# Recognition of an archaeal nascent polypeptide-associated complex protein by a minibinder

The target is the nascent polypeptide-associated complex protein from Archaea, and the binder is a 72-residue miniprotein.

Target sequence: MIFMMDPRQMEKMMRQMGIKTKQIESSLVTIETSDGKILIAEPQVTEVDMQGQKTYQIAGSVKFEAGISEDDVKMVMEQANCSREQAMDALKQNKGDIAQAILSLQEQKKS

Starting binder: DDVTVIQIFMILGKTVIVTNTLSKKDTHKTVEHDVKLDGEPPLVLDIFYTAEEDKDGKLRVMSFAVLRPADN

Co-folded model of the target and the binder:
């Protein structure tokens, strides 16, 4: 039965059906969304070609990096009295944490 | 321990993305995914996942999908 196969048996069955598979070497897959980034480090990437129709399987451990909104940038700029670029960098270094971004910028300005 | 599998299908010119998880305790999974495309009758993807732990402890995953009309 199909669902009782191990991956090698399943791949062999698919080849016998004329379905081509190809392992794609990749160190990172990034999916950019409106809310941030989905990151899969050292993923298993398989391209499956069924009669010219291609699908992709990405398997691995998923991590999510929150996006940085324009409102967050404006708040950091206003509270830390810094440039847009400084606000963006601080937010990136602090993984979107507004309070930490502001604090890190204020500490850099002290003295 | 869990592995997330993201699959990107092209069905009748539309992109369909399906996400599932597998683990060392659940290395075989069957999923029915409803596919609703404007102007088409309801469809279902039957997806069969299989996984095997390699010598390094990493899960290797393969899947097979069948597209069918939805049950009436």
């Amino acid at each position: 039965m199909i669902f009782m196969m191990d991956p090698r048996q399943m791949e062999k069955m698919m080849r016998q059906m004329g379905i081509k598979t190809k392992q794609i070497e990749s160190s990172l897959v990034t999916i950019e969304t409106s809310d941030g980034k989905i990151l899969i480090a050292e993923p298993q990437v398989t391209e499956v070609d069924m009669q010219g129709q291609k699908t992709y399987q990405i398997a691995g451990s998923v991590k999510f990096e929150a996006g940085i909104s324009e409102d967050d940038v404006k708040m950091v700029m206003e509270q830390a009295n810094c440039s847009r670029e400084q606000a963006m960098d601080a937010l990136k270094q602090n993984k979107g944490d507004i309070a930490q971004a502001i604090l890190s910028l204020q500490e850099q300005k002290k003295s | 321990d869990d592995v997330t599998v993201i699959q990107i299908f092209m069905i009748l010119g539309k992109t369909v993305i399906v996400t599932n998880t597998l683990s060392k305790k659940d290395t075989h999974k069957t999923v029915e995914h409803d596919v609703k495309l404007d102007g088409e009758p309801p469809l279902v993807l039957d997806i069969f996942y299989t996984a095997e732990e390699d010598k390094d402890g990493k899960l290797r995953v393969m899947s097979f999908a069948v597209l069918r009309p939805a049950d009436n």

The site combines the target's β-strands, notably the stretch from Q53 to G60, with its N-terminal loop and a methionine-rich helix bearing P7, M10, M13, M14 and M17. The binder's first strand pairs with target Y56, I58 and G60 through backbone hydrogen bonds, while its later strands reach the loop and helix.

All structures and outcomes here are computed predictions, untested by experiment. Each mutant is made from, and compared with, the current lead, which at first is the starting binder.

## 1. Binder positions 10 and 28

With the current lead as the baseline, M to E at position 10 plus H to V at position 28 sharply lowers predicted affinity. Binder H28 rests against target F3 and M4 and hydrogen-bonds to the M5 backbone. Valine, with no polar side-chain atoms, keeps only M4, and binder M62 also loses target M14. Position 10 only grazes the target before and after, so the lost hydrogen bond is the likelier cost.

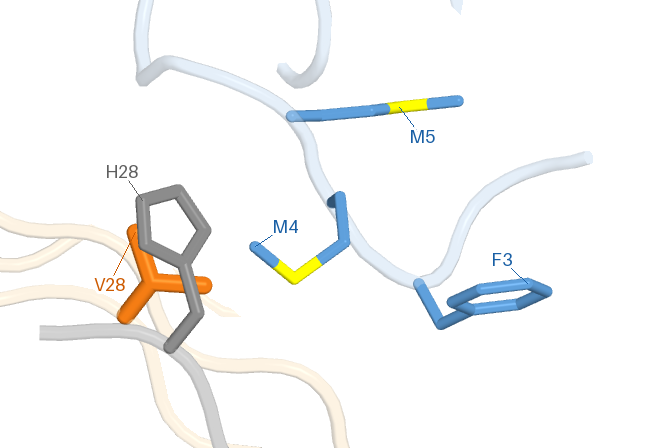
H to V at position 28 beside target F3, M4 and M5, with the old side chain gray, the new one orange and target residues blue. In every panel, a dashed line is a polar contact in that particular model; only those that persist from model to model count as bonds in the text.

## 2. Binder positions 6 and 60

When I to V at position 6 and R to K at position 60 are modeled, the complex is strongly destabilized. In the lead, binder I6 touches target I31, and binder R60 lies near the like-charged target R8. Valine shortens the nonpolar side chain and lysine retains the charge, but no reliable pose emerges to show which matters.

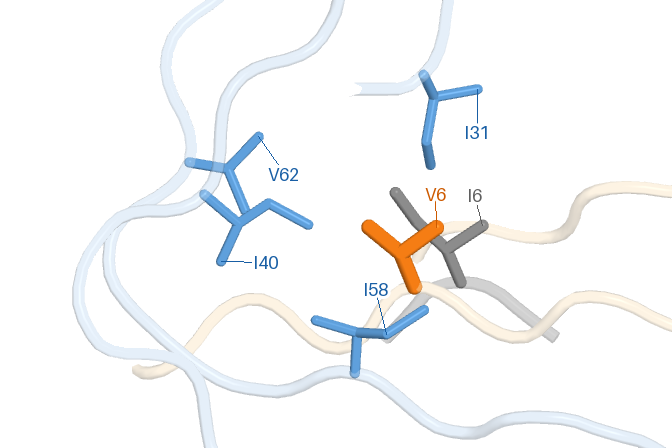
I to V at position 6, with target I31, I40, I58 and V62.

## 3. Binder positions 10 and 63

M to A at position 10 with S to D at position 63 is a heavy loser for predicted binding. Binder S63 hydrogen-bonds to target Q57 through both backbone and side chain. A larger, charged aspartate may not fit there, although the mutant cannot be placed with enough confidence to tell.

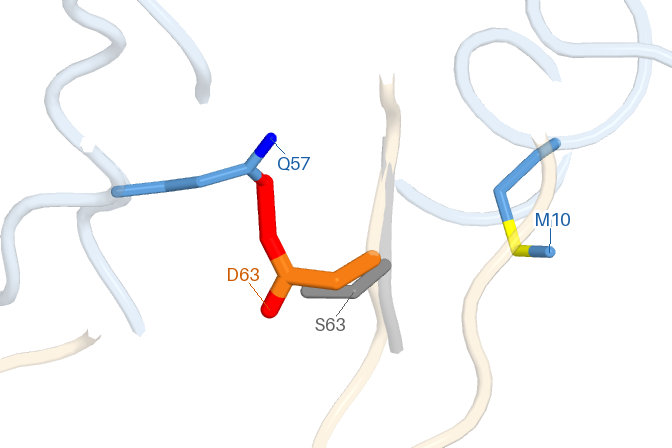
S to D at position 63, with target M10 and Q57.

## 4. Binder positions 10 and 50

After M to N at position 10 and T to V at position 50, the modeled interface is plausibly less stable. Valine resembles threonine in shape and still meets target D6, P7 and M10, but it lacks the hydroxyl that bonds to the M5 backbone, a likely cost. Binder M62 also loses target M10 and M14, while position 10 stays peripheral.

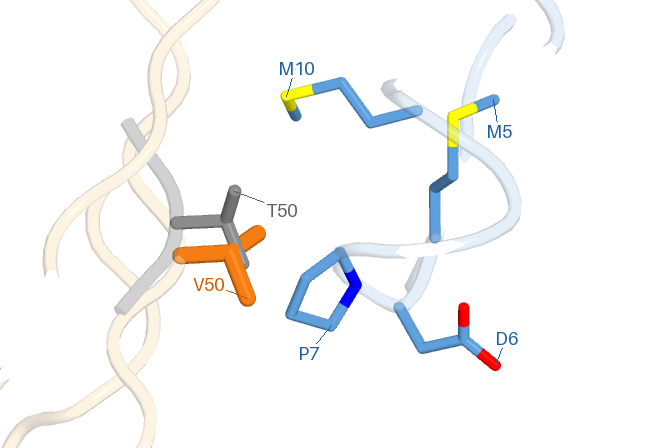
T to V at position 50, with target M5, D6, P7 and M10.

## 5. Binder positions 50 and 64

When T to W at position 50 and F to M at position 64 are introduced, predicted binding is greatly weakened. No dependable pose results. Tryptophan may crowd the spot where threonine bonds to target M5. Methionine, in turn, gives up the ring that nestles among target I2, M10, M13, M14, M17 and I19.

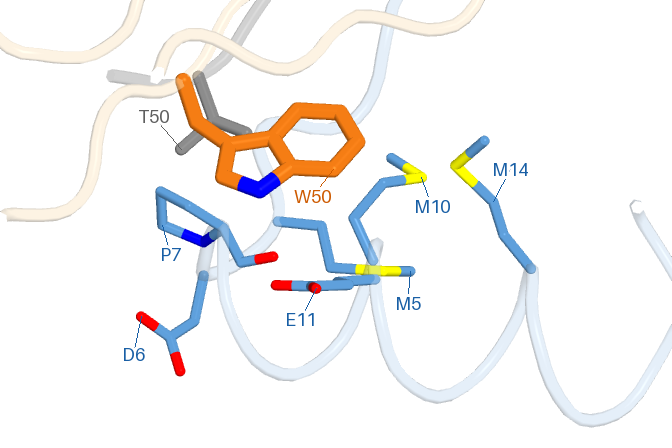
T to W at position 50, with target M5, D6, P7, M10, E11 and M14.

## 6. Binder positions 6 and 9

Relative to the current lead, I to V at position 6 plus F to K at position 9 lowers predicted affinity steeply. Binder V6 keeps the backbone bond to target I58 but contacts I40 in place of I31. Binder K9 replaces aromatic packing on target T55 with a hydrogen bond, and binder E52 gains a salt bridge to target R8. These polar gains apparently fail to repay the altered packing.

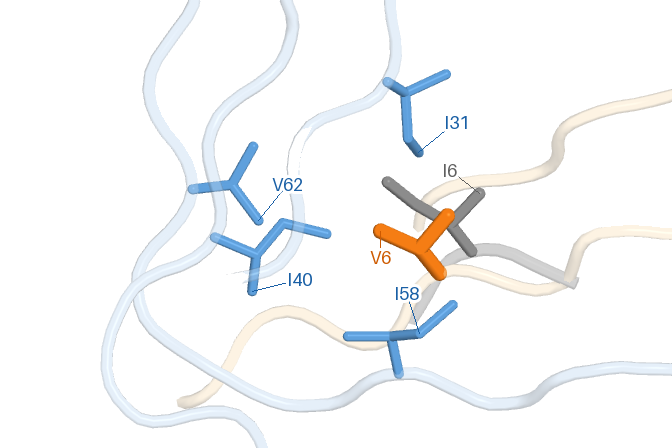
I to V at position 6, with target I31, I40, I58 and V62.

## 7. Binder positions 3 and 10

When V to T at position 3 and M to N at position 10 are modeled, the complex is stabilized. The contacts do not explain why. Binder T3 keeps target A59 but loses G60, binder N10 merely brushes target Q53 and K54, and binder F64 loses target M14. Both mutations are carried forward in the new lead.

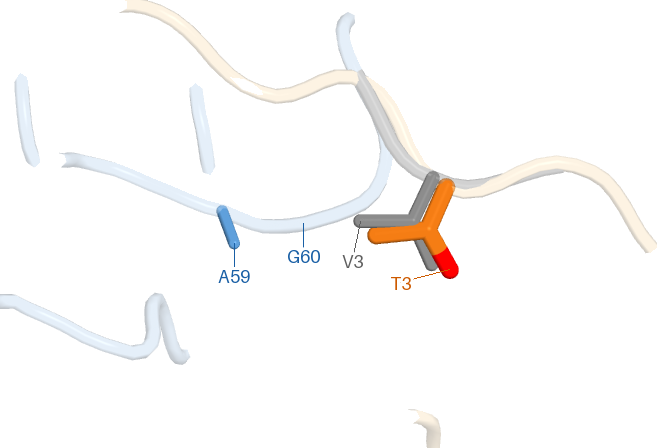
V to T at position 3, with target A59 and G60.

## 8. Binder positions 6 and 28

I to V at position 6 with H to N at position 28 is a loser for predicted binding. Valine again shifts from target I31 to I40. Asparagine, though polar, keeps only target M4, losing F3 and the bond to the M5 backbone, perhaps for want of histidine's reach. Binder M62 gains target T46, but the lead stands.

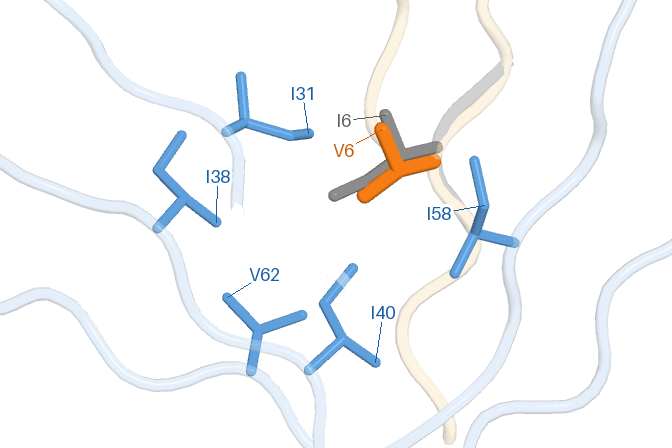
I to V at position 6, with target I31, I38, I40, I58 and V62.

## 9. Binder positions 4 and 6

The modeled interface after T to L at position 4 and I to H at position 6 is plausibly far less stable. In the lead, these residues pair with the backbone of target G60 and I58. The mutant has no trustworthy pose. Losing both β-branched side chains may loosen the strand, and histidine is a polar partner for target I31.

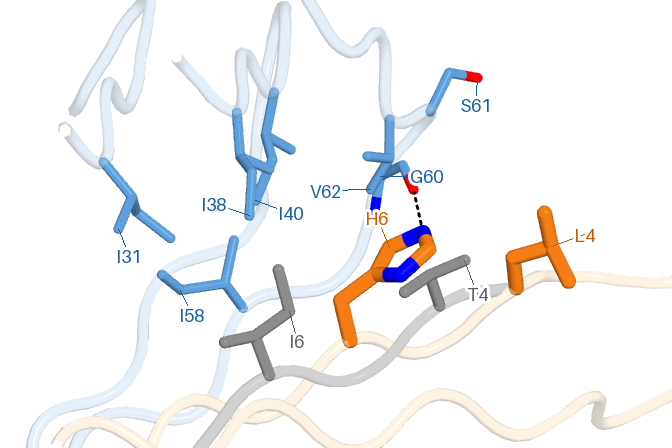
T to L at position 4 and I to H at position 6, with target I31, I40, I58, G60 and V62.

## 10. Binder positions 7 and 10

With Q to H at position 7 and N to Q at position 10, predicted binding is essentially unchanged. Histidine lies against target Q57 as glutamine does. Binder Q10 gains a backbone hydrogen bond to target Q53, with no evident net benefit. Neither mutation is kept.

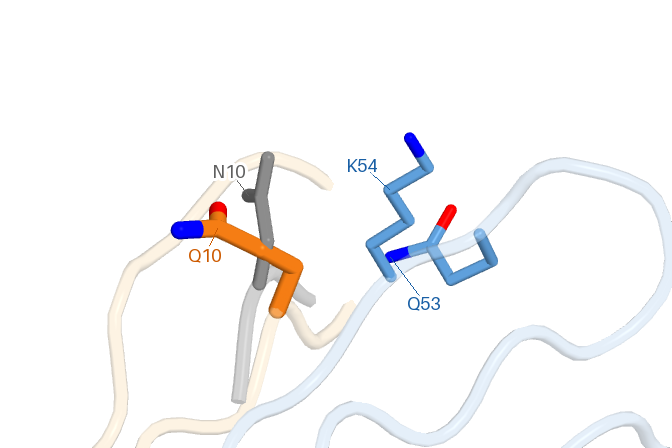
N to Q at position 10, with target Q53 and K54.

## 11. Binder positions 4 and 50

Against the current lead, T to Y at position 4 plus T to D at position 50 greatly lowers predicted affinity. The pose is uncertain, so either could be responsible. Tyrosine adds bulk where binder T4 meets target V62, and aspartate would bring negative charge next to target D6.

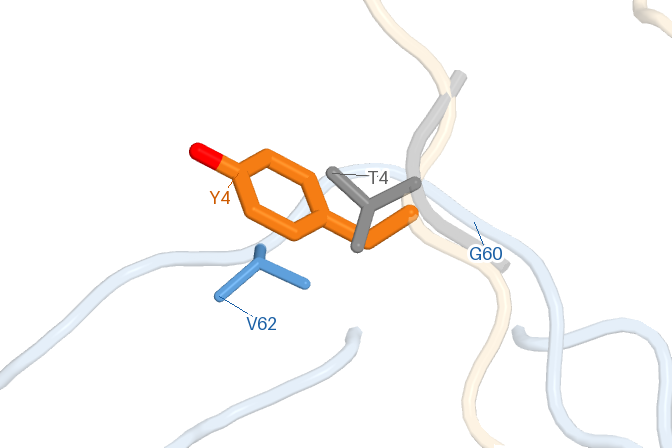
T to Y at position 4, with target G60 and V62.

## 12. Binder positions 7 and 60

Modeling Q to N at position 7 with R to Y at position 60 gives a stabilized complex. Binder R60 only skims target P7 and Q44, whereas tyrosine packs against P7, Q23 and Q44 and hydrogen-bonds to Q23. This fuller fit probably helps, since binder N7 loosens its contact with target Q57. Binder M62 also trades target M14 for T46. Both mutations enter the new lead.

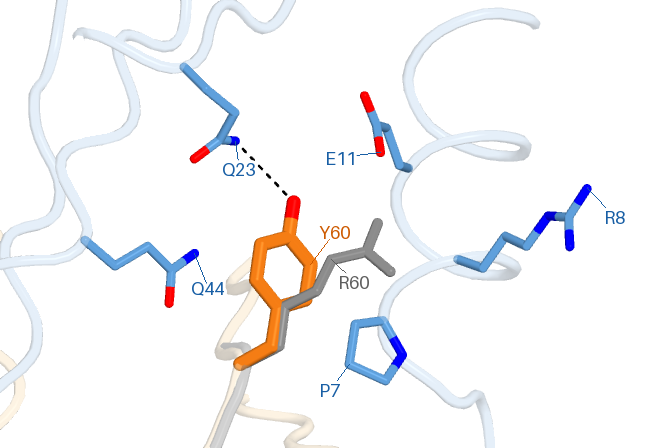
R to Y at position 60, with target P7, R8, E11, Q23 and Q44.

## 13. Binder positions 8 and 63

I to K at position 8 with S to T at position 63 loses heavily in predicted binding. No convincing pose is found. Binder I8 pairs with the target Y56 backbone and leans on I58, a poor neighbor for a charge. Threonine keeps serine's hydroxyl, but its extra methyl may crowd target Q57.

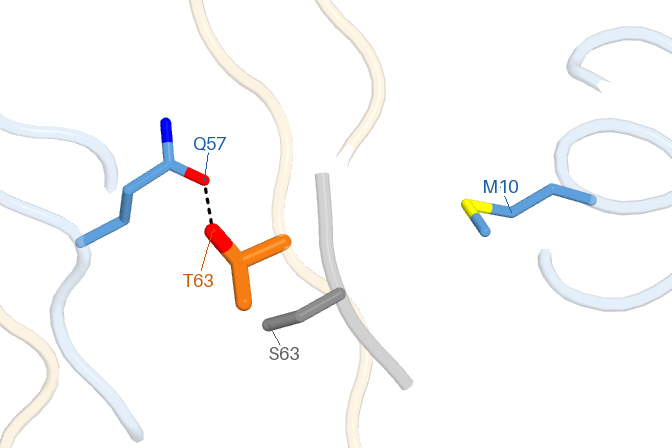
S to T at position 63, with target M10 and Q57.

## 14. Binder positions 9 and 61

After F to N at position 9 and V to E at position 61, the predicted interface is plausibly much less stable. In the lead, binder F9 covers target T55, and binder V61 touches target A59 while its backbone bonds to Q44 and Q57. Polar replacements may forfeit that packing, though the mutant's placement is too uncertain to confirm it.

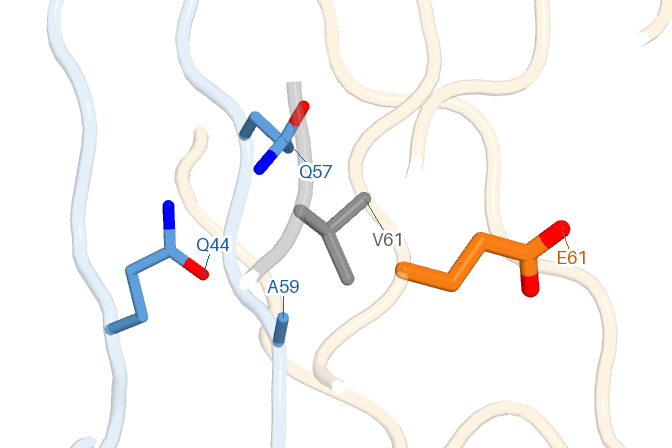
V to E at position 61, laid onto the lead's pose, with target Q44, Q57 and A59.

## 15. Binder positions 28 and 61

Introducing H to V at position 28 and V to T at position 61 severely weakens predicted binding. Binder T61 adds a hydrogen bond to target Q57 but loses A59. Binder V28 gives up target M4 and the M5 backbone bond, and binder T50 loses its hold on target M5 and D6. The grip on the N-terminal loop appears to slip.

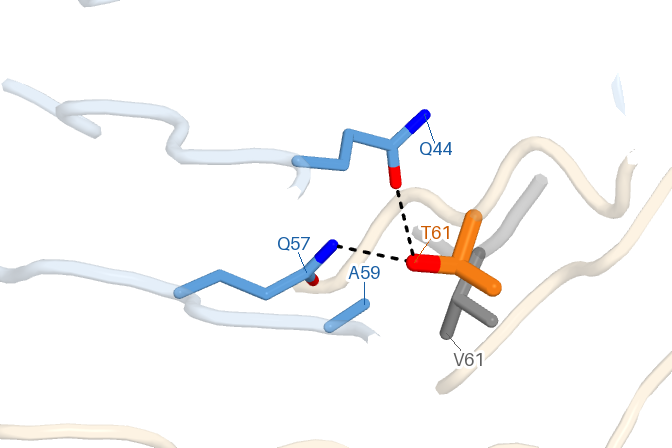
V to T at position 61, with target Q44, Q57 and A59.

## 16. Binder positions 59 and 60

Compared with the current lead, L to Y at position 59 plus Y to R at position 60 lowers predicted affinity. Position 59 only grazes target Q44 either way. Arginine keeps target P7 and forms a salt bridge with E11, but surrenders Q23 and Q44, and binder K58 loses its bond to the target E42 backbone. The salt bridge seems a poor exchange for tyrosine's fit.

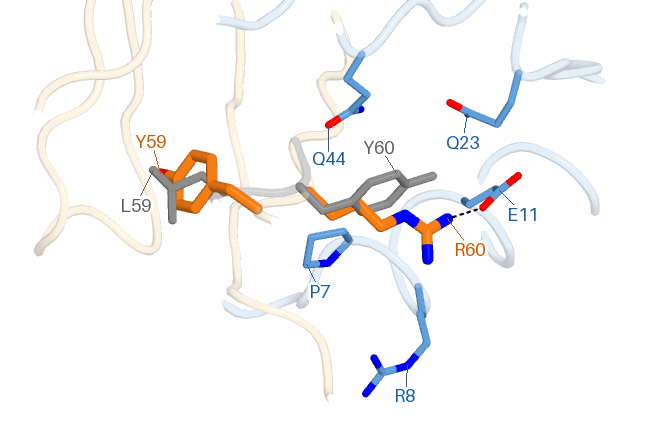
L to Y at position 59 and Y to R at position 60, with target P7, R8, E11, Q23 and Q44.

## 17. Binder positions 28 and 61

When H to Y at position 28 and V to H at position 61 are modeled, the complex is greatly destabilized. Binder Y28 touches target F3 and M5 but hydrogen-bonds to the backbone of F3 instead of M5. Binder T50 again loses target M5 and D6, and binder H61 keeps its backbone bonds but loses target A59. The resemblance to mutant 15 suggests a shared cause.

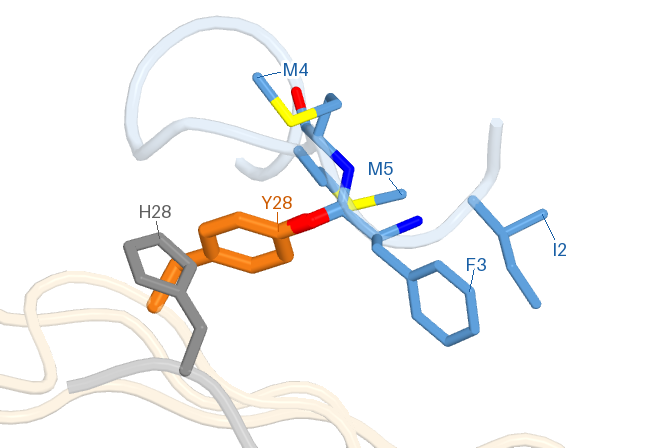
H to Y at position 28, with target I2, F3, M4 and M5.

## 18. Binder positions 8 and 60

I to K at position 8 with Y to R at position 60 is a heavy loser for predicted binding. Binder K8 retains the backbone bond to target Y56 but leaves I58, and binder R60 only skims target P7 and Q44. Binder H28 regains target F3 and binder M62 regains target M14, apparently too little to offset the lost packing.

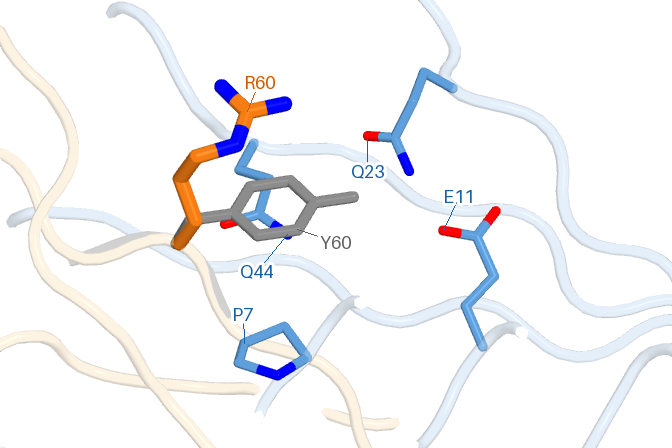
Y to R at position 60, with target P7, E11, Q23 and Q44.

## What the target asks of a binder

The best design overall is mutant 12, which has a confidently modeled interface and is predicted to bind better than the start. It carries V to T at position 3, Q to N at position 7, M to N at position 10 and R to Y at position 60.

Final binder: DDTTVINIFNILGKTVIVTNTLSKKDTHKTVEHDVKLDGEPPLVLDIFYTAEEDKDGKLYVMSFAVLRPADN

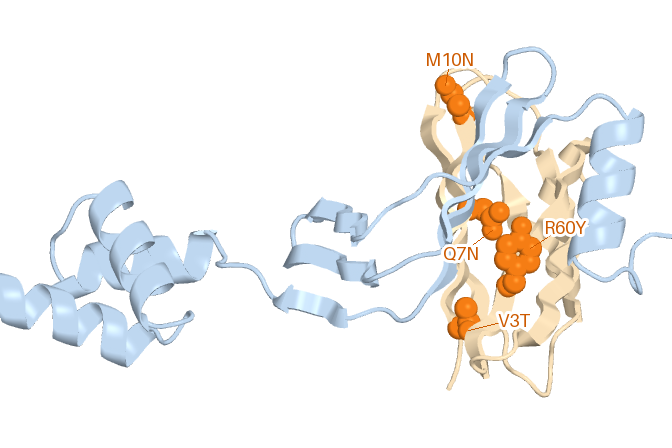
The whole final complex, with the target pale blue, the binder pale orange and side chains that differ from the start as orange spheres.

Because mutations come in pairs, preferences at single positions are inferences. The predictions favor a binder strand that pairs with target G60, I58 and Y56, using threonine at position 4 and isoleucine at 6 and 8, followed by phenylalanine at 9 over target T55. They also favor histidine at 28 and threonine at 50, both hydrogen-bonded to the target M5 backbone.

On the binder's fifth strand, the favored residues are tyrosine at 60 against target P7, Q23 and Q44, valine at 61 on A59, and a small serine at 63 for Q57. Nonpolar binder M62 and F64 cover the target helix, although the first is never varied and the second only once. Binder positions 7 and 10 appear more permissive.

The predictions disfavor shortening binder I6, enlarging T4, putting charge at 8, 9, 50, 61 or 63, releasing the target M5 backbone, and trading close packing for a new hydrogen bond or salt bridge.